Student: The target is a DUF1232 domain-containing protein from a Myxococcales bacterium, possibly just one domain of it.

Target: MALSQHASELFDSLCKDFEPVHLIHLKDEMRAQLDNFREAANEHEMLPIDLAQELHDKLNVLFRQMGTYSPEQQRLVVGAARYFVSEQDEYPDTETILGLDDDVSVFNHVVALLGRDDLRMHY

Starting nanobody: QVQLVESGGGLVQAGGSLRLSCAASGFTISNSSSWWYRQAPGKEREWVAAIYGDSGWIWYADSVKGRFTISRDNAKNTVYLQMNSLKPEDTAVYYCNVNAEVSPSEDENYWGQGTQVTVSA

This is the structural model for those sequences.
């Protein structure tokens, strides 16, 4: 699968070096973003909350195993997590309820590069 | 019932050592991230050491690096903090924190009650 040009460019910009201690904050931000989706789901019946839940959970799997990846692979994991937490088009008040399609595509791209096809998501 | 039980605190002379333990029950720590925090009187709680996830990736705050060692014994479901070369500024209540995966989709954040460490000059 190919990422859209927008998703690819944004993802690439998020795959930067990080301080290991900032993984703590990023994990908290991932939880907060899932909570935002849950709140919005109370107002929007079409919001794909199960998909957001699955994405959050699988990013956590990668975070638990972060020490087993190379520095370059670690940047890819962080990039996917940053993509999930930072993108406004994932917010439920926009017509981009399908905005998680980009997040899932980015995640699938990363797990393919890590050789973790066991984590691949379907949408 | 989930429980974290800290032990090993006490009074020690500067330059001495203490080993803190955090025994977990009601969940398995091998898939979790375990943390030691400390809080001195009048100060904000601060992170000092962590062992992260399945891989056991370890970090230390600069103030304790080289003197403190975190470890995890999965068979005993226990996290340890070996504190060497203790200084009066290490005086604080030390807290064990575990972020545990209680289901594939949920994490829980558990805290111990804290154990006092006092380092005399």
């Amino acid at each position: 699968m190919a990422l859209s040009q927008h998703a690819s460019e944004l993802f690439d910009s998020l795959c930067k070096d990080f301080e290991p201690v900032h993984l703590i904050h990023l994990k908290d931000e991932m939880r907060a973003q899932l909570d935002n989706f849950r709140e919005a789901a109370n107002e929007h019946e079409m919001l794909p909350i199960d998909l957001a839940q699955e994405l959050h959970d699988k990013l956590n799997v990668l975070f638990r195993q972060m020490g087993t990846y190379s520095p370059e692979q670690q940047r890819l994991v962080v990039g996917a997590a940053r993509y999930f937490v930072s993108e406004q088009d994932e917010y439920p008040d926009t017509e981009t309820i399908l905005g998680l399609d980009d997040d899932v595509s980015v995640f699938n791209h990363v797990v393919a590069l890590l050789g973790r096809d066991d984590l691949r998501m379907h949408y | 019932q989930v429980q974290l039980v800290e032990s090993g605190g006490g009074l020690v002379q500067a330059g001495g050592s203490l080993r803190l333990s955090c025994a977990a029950s009601g969940f398995t720590i091998s898939n979790s991230s375990s943390w030691w925090y400390r809080q001195a009187p009048g100060k904000e709680r601060e992170w000092v050491a962590a062992i992260y996830g399945d891989s056991g990736w370890i970090w230390y705050a600069d103030s304790v690096k080289g003197r403190f060692t975190i470890s995890r014994d999965n068979a005993k479901n226990t996290v340890y903090l070996q504190m060497n070369s203790l200084k009066p500024e290490d005086t604080a209540v030390y807290y064990c924190n575990v972020n545990a995966e209680v289901s594939p989709s949920e994490d829980e954040n558990y805290w111990g009650q804290g154990t006092q460490v006092t380092v005399s000059a």

What is the site like?

Tutor: It is mostly helical, mixing hydrophobic and charged side chains. All structures and outcomes here are predicted, with no binding measured. Numbering is sequential along each chain. Mutations are in the binder, and each variant is compared with the reference, the best design so far.

Student: Does W57Q+S105R cost us any binding?

Tutor: No, it is predicted to gain binding, and becomes the reference. The starting design has no reliable placement. Now Gln57 in CDR2 rests against the target's Gly67. Arg105 in CDR3 lies against Leu34 and His56 and makes a backbone hydrogen bond to Arg31, despite nearing the like-charged Arg38. Either mutation could be responsible.

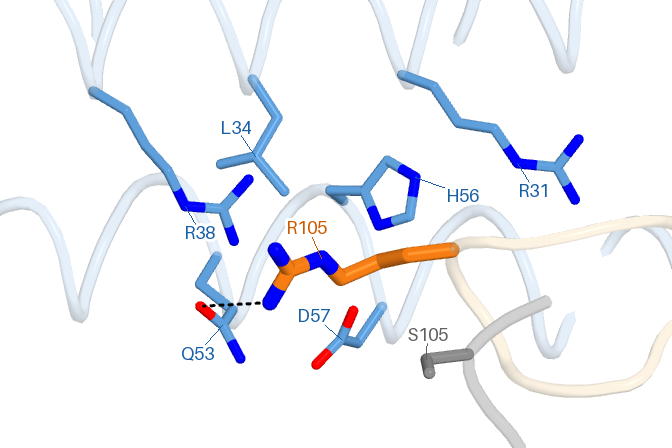
S105R near the target's Arg31, Leu34 and His56, with the old binder laid onto the new pose (old side chain gray, new orange, target blue). Dashes in these pictures mark polar contacts in a single prediction; the text counts only contacts that most of the models share.

Student: True or false: Y52N+Q57N would cost some binding.

Tutor: True, the predicted loss is large. In the reference's CDR2, Tyr52 covers the target's Leu23 and Met66, and Gln57 meets Gly67. With two shorter side chains the binder has no dependable placement, perhaps because that hydrophobic patch loses its cover.

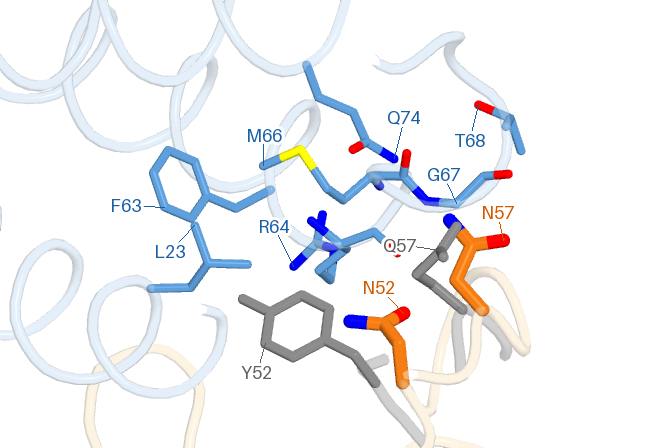
Y52N+Q57N laid onto the reference pose, near the target's Leu23, Met66 and Gly67.

Student: Does G53N+S55Q outperform the reference?

Tutor: No, they are predicted to perform alike. In CDR2, Asn53 hydrogen-bonds to the backbone of the target's Arg64, which glycine only grazes. But Gln55 gives up serine's contacts with Gln65 and Gly67. Gains and losses may cancel, and the reference stays.

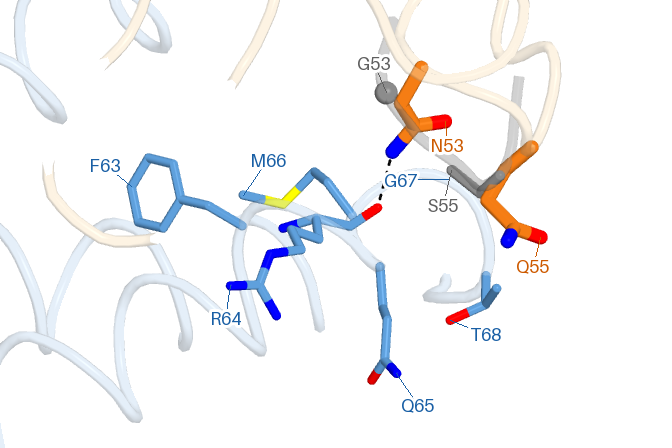
G53N+S55Q near the target's Arg64, Gln65 and Gly67.

Student: Would I regret ordering E101Q?

Tutor: Probably; predicted binding gets worse. Glu101 in CDR3 forms salt bridges with the target's Lys27 and Arg64 and a hydrogen bond with Asn60. Glutamine is similar in size but neutral, and the pose becomes uncertain, suggesting that the charge matters.

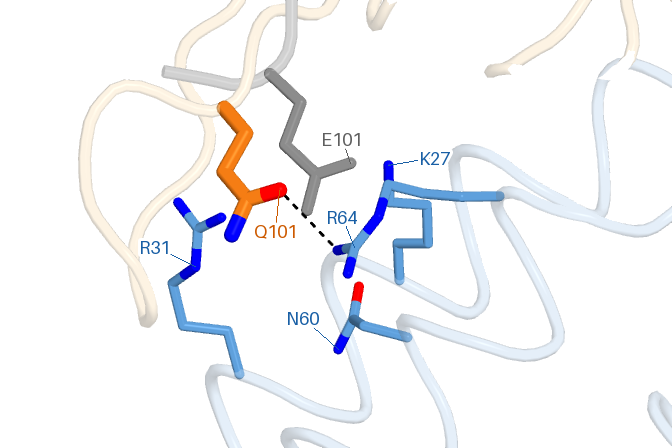
E101Q near the target's Lys27, Asn60 and Arg64.

Student: What happens to binding with P104F?

Tutor: It is predicted to stay level, so we keep proline. Phe104 in CDR3 retains the backbone hydrogen bond to the target's Asn60 and adds contact with Asp57, Val61 and Arg64. The binder's Arg105 leaves Leu34, however, which may offset that.

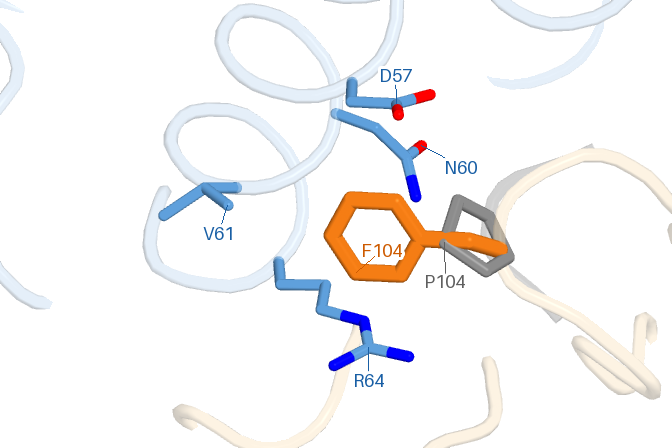
P104F near the target's Asp57, Asn60, Val61 and Arg64.

Student: True or false: N109R would outperform the reference.

Tutor: True, according to the prediction, and it becomes the reference. Asn109 in CDR3 has no lasting target contact, whereas the longer, positive arginine forms a salt bridge with the target's Asp28. That seems to outweigh its closeness to Arg31 and the binder's Asn99 leaving Ile24.

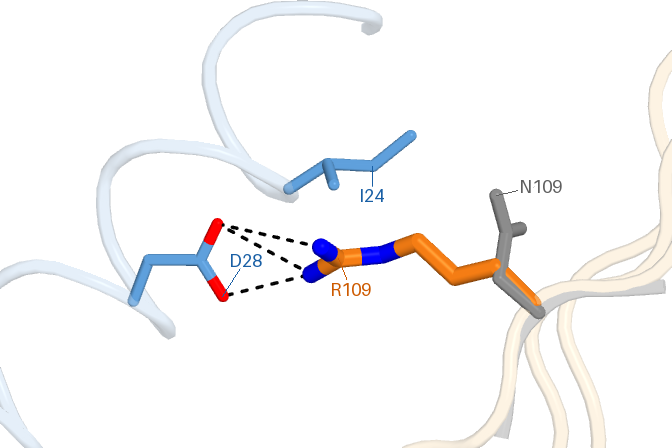
N109R near the target's Ile24 and Asp28.

Student: Does S55H cost anything in binding?

Tutor: No, predicted binding improves, so His55 joins the reference. Serine touches the target's Gln65 and Gly67 and hydrogen-bonds to the backbone at Arg64 and Gly67. Histidine loses those bonds but spreads across Gln65, Gly67 and Thr68. Its flat ring may suit this helical surface.

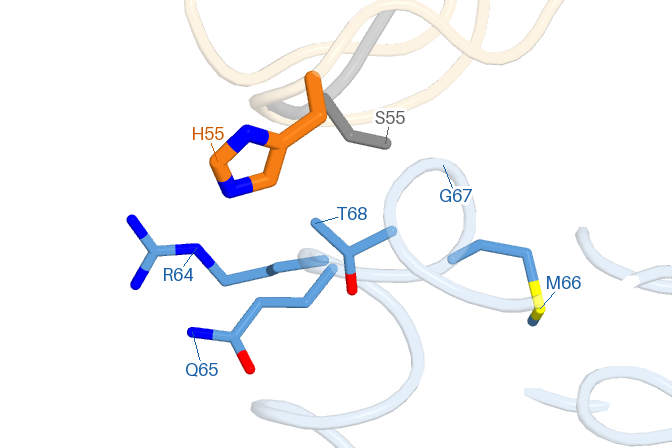
S55H near the target's Gln65, Gly67 and Thr68.

Student: True or false: E101D would lose some binding.

Tutor: True, and the modelled loss is large. Aspartate still bridges to the target's Lys27 and Arg64, but loses glutamate's hydrogen bond to Asn60 and its snug fit against Arg64. Being one carbon shorter may matter, though the contacts hardly explain so steep a drop.

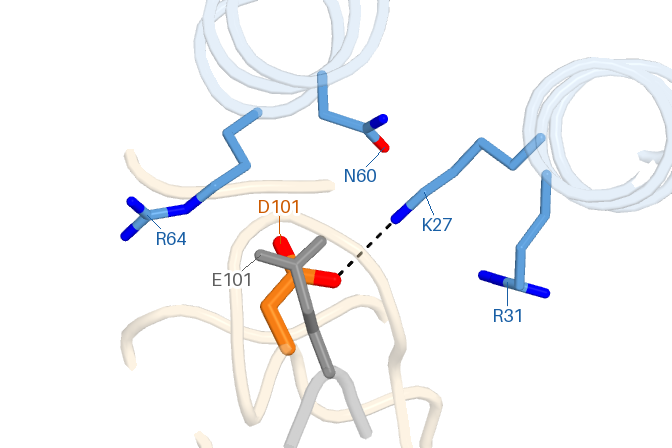
E101D near the target's Lys27, Asn60 and Arg64.

Student: Does Y52W+R109E beat the reference?

Tutor: No, the prediction has them about even, and the reference stands. Trp52 keeps contact with the target's Leu23, trades Met66 for Ile24 and Lys27, and hydrogen-bonds to Phe63's backbone. Glu109 loses the Asp28 salt bridge and finds no steady partner. One mutation may compensate for the other.

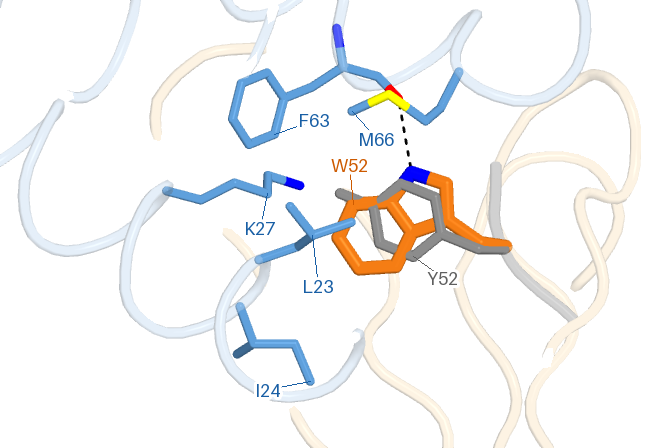
Y52W near the target's Leu23, Ile24, Lys27 and Phe63.

Student: Is Q57W something I'd regret ordering?

Tutor: Probably; predicted binding gets much worse. Tryptophan adds contact with the target's Phe18, Leu23 and Met66, but loses glutamine's hydrogen bond to Gln74. Meanwhile the binder's Tyr52, Asp54 and His55 lose their close fit to Met66, Arg64 and Gly67, respectively, so the bulky ring may crowd CDR2. This reversal suggests that W57Q contributes to the first variant's gain.

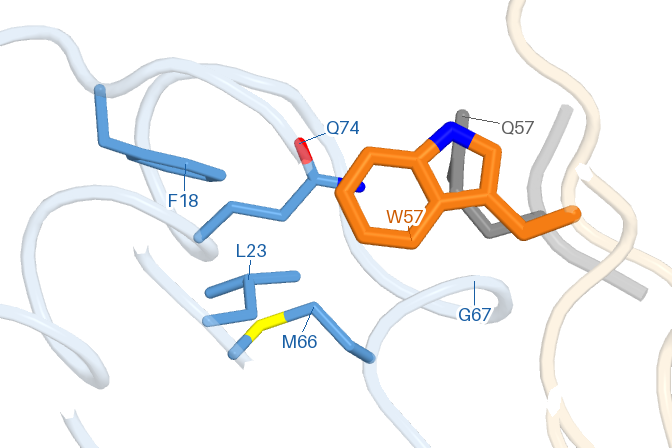
Q57W near the target's Phe18, Leu23, Met66, Gly67 and Gln74.

Student: What becomes of binding with G53A+E106I?

Tutor: It is predicted to deteriorate sharply, leaving no trustworthy pose. In the reference, Gly53 only brushes the target's Arg64, and Glu106 in CDR3 only brushes Arg31, so contacts don't explain this. Loop shape might change, but neither mutation can be singled out.

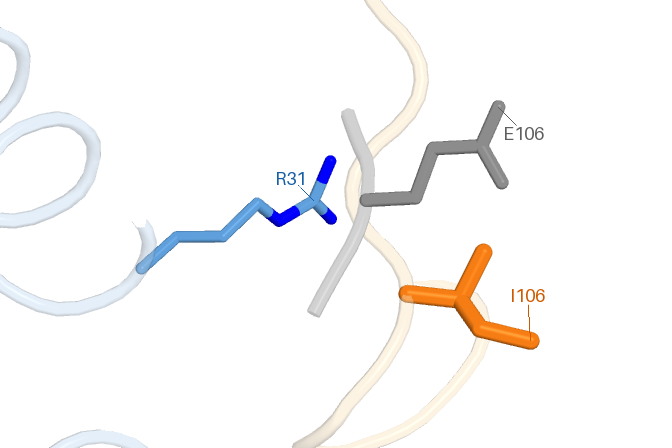
E106I near the target's Arg31.

Student: True or false: W35N+R105G would outperform the reference.

Tutor: False, it is expected to bind far worse, with no settled placement. Trp35 in CDR1 covers the target's hydrophobic Pro20, Val21 and Ile24, which small, polar asparagine is poorly suited to do. Gly105 has no side chain to replace arginine's contacts with Leu34 and His56 or the salt bridge it now makes with Asp57. Either loss could matter.

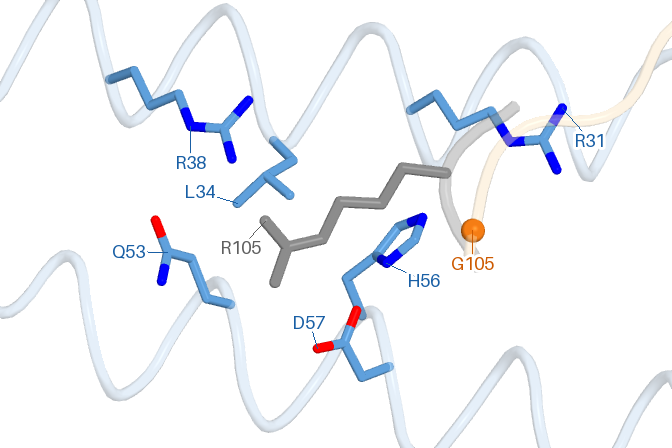
R105G laid onto the reference pose, near the target's Leu34, His56 and Asp57.

Student: Does Y52L cost us binding?

Tutor: Yes, a great deal in the prediction, and the binder's position becomes unclear. Leucine is hydrophobic too, yet apparently cannot replace tyrosine against the target's Leu23 and Met66. With tryptophan tolerated and asparagine not, both in paired mutations, this suggests a need for an aromatic ring.

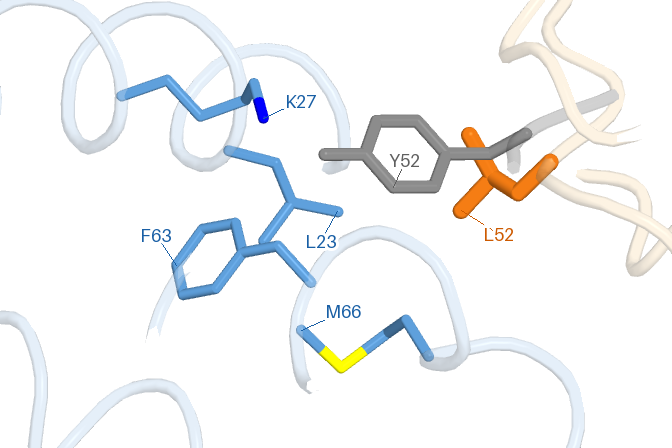
Y52L near the target's Leu23 and Met66.

Student: True or false: E101S+R105S would give up some binding.

Tutor: True, predicted binding falls. Ser101 loses both salt bridges and only skims the target's Arg64. Ser105 keeps the backbone bond to Arg31 and hydrogen-bonds to Gln53 and Asp57, but loses arginine's other contacts. The binder's Asp107 also loses its salt bridge to Arg31. Why this fares less badly than E101D is unclear.

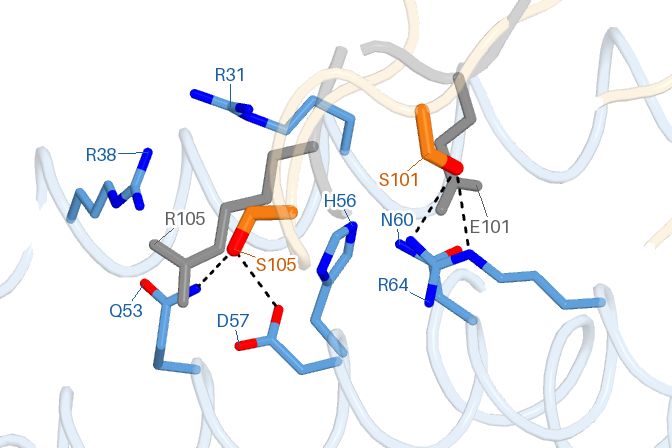
E101S+R105S near the target's Gln53, Asp57, Asn60 and Arg64.

Student: Does R105S+R109Y outperform the reference?

Tutor: No, it is predicted to underperform badly. Ser105 retains only the backbone bond to the target's Arg31, and Tyr109 swaps the Asp28 salt bridge for a hydrogen bond. The binder's Glu101 also loses Lys27 and Asn60, so the pair may loosen CDR3 more widely.

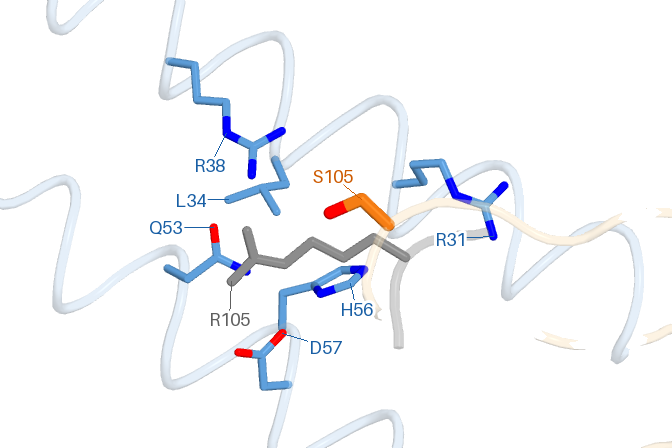
R105S near the target's Arg31, Leu34, His56 and Asp57.

Student: Would I regret ordering D54Y?

Tutor: Probably; modelled binding is far worse. Asp54 in CDR2 nestles against the target's Arg64, with a salt bridge and a hydrogen bond between backbones. Bulky, neutral tyrosine keeps no steady contact. The binder's Trp59 also leaves Phe18 and Met66, and Glu101 loses Lys27, suggesting that Asp54 anchors more than its own spot.

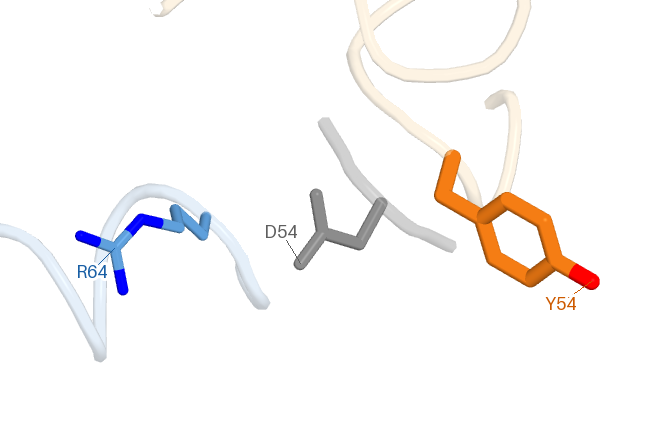
D54Y near the target's Arg64.

Student: Which design is best overall?

Tutor: The one carrying S55H+W57Q+S105R+N109R. Its predicted binding is far better than the start's, and its interface is modelled with confidence.

Final design: QVQLVESGGGLVQAGGSLRLSCAASGFTISNSSSWWYRQAPGKEREWVAAIYGDHGQIWYADSVKGRFTISRDNAKNTVYLQMNSLKPEDTAVYYCNVNAEVSPREDERYWGQGTQVTVSA

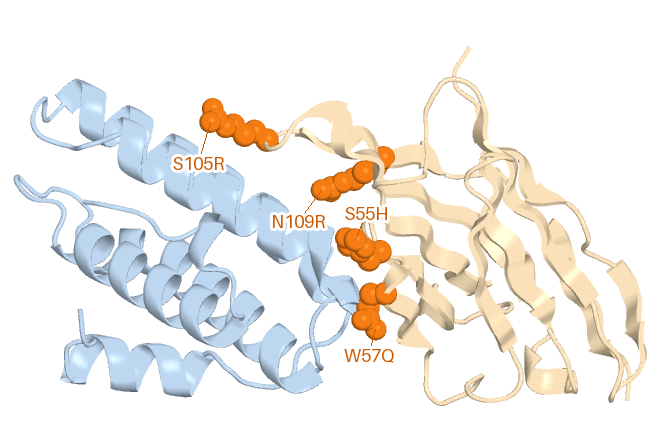
The final complex, with the target pale blue, the binder pale orange and side chains that differ from the start as orange spheres.

Student: What does this target want from a binder?

Tutor: The predictions favor aromatic cover for its hydrophobic patch. The binder's Tyr52 lies on Leu23 and Met66, while Trp35, Trp59 and framework Trp47 gather around Pro20, though those tryptophans are never varied alone. At the edge, they favor His55 across the target's Gln65, Gly67 and Thr68, and a slim, polar Gln57 reaching Gln74.

They also favor matched charges. The binder's Asp54 and Glu101 hold the target's Arg64, with Glu101 also reaching Lys27, and the unvaried Asp107 pairs with Lys27 and Arg31. Arg109 meets Asp28, and Arg105 meets Asp57, although the evidence for Arg105 comes only from paired mutations.

The predictions argue against shortening or neutralizing Glu101, replacing the ring at 52 with leucine, or putting a bulky aromatic at 54 or 57. Extra contacts alone, as with Phe104 or Trp57, need not improve predicted binding.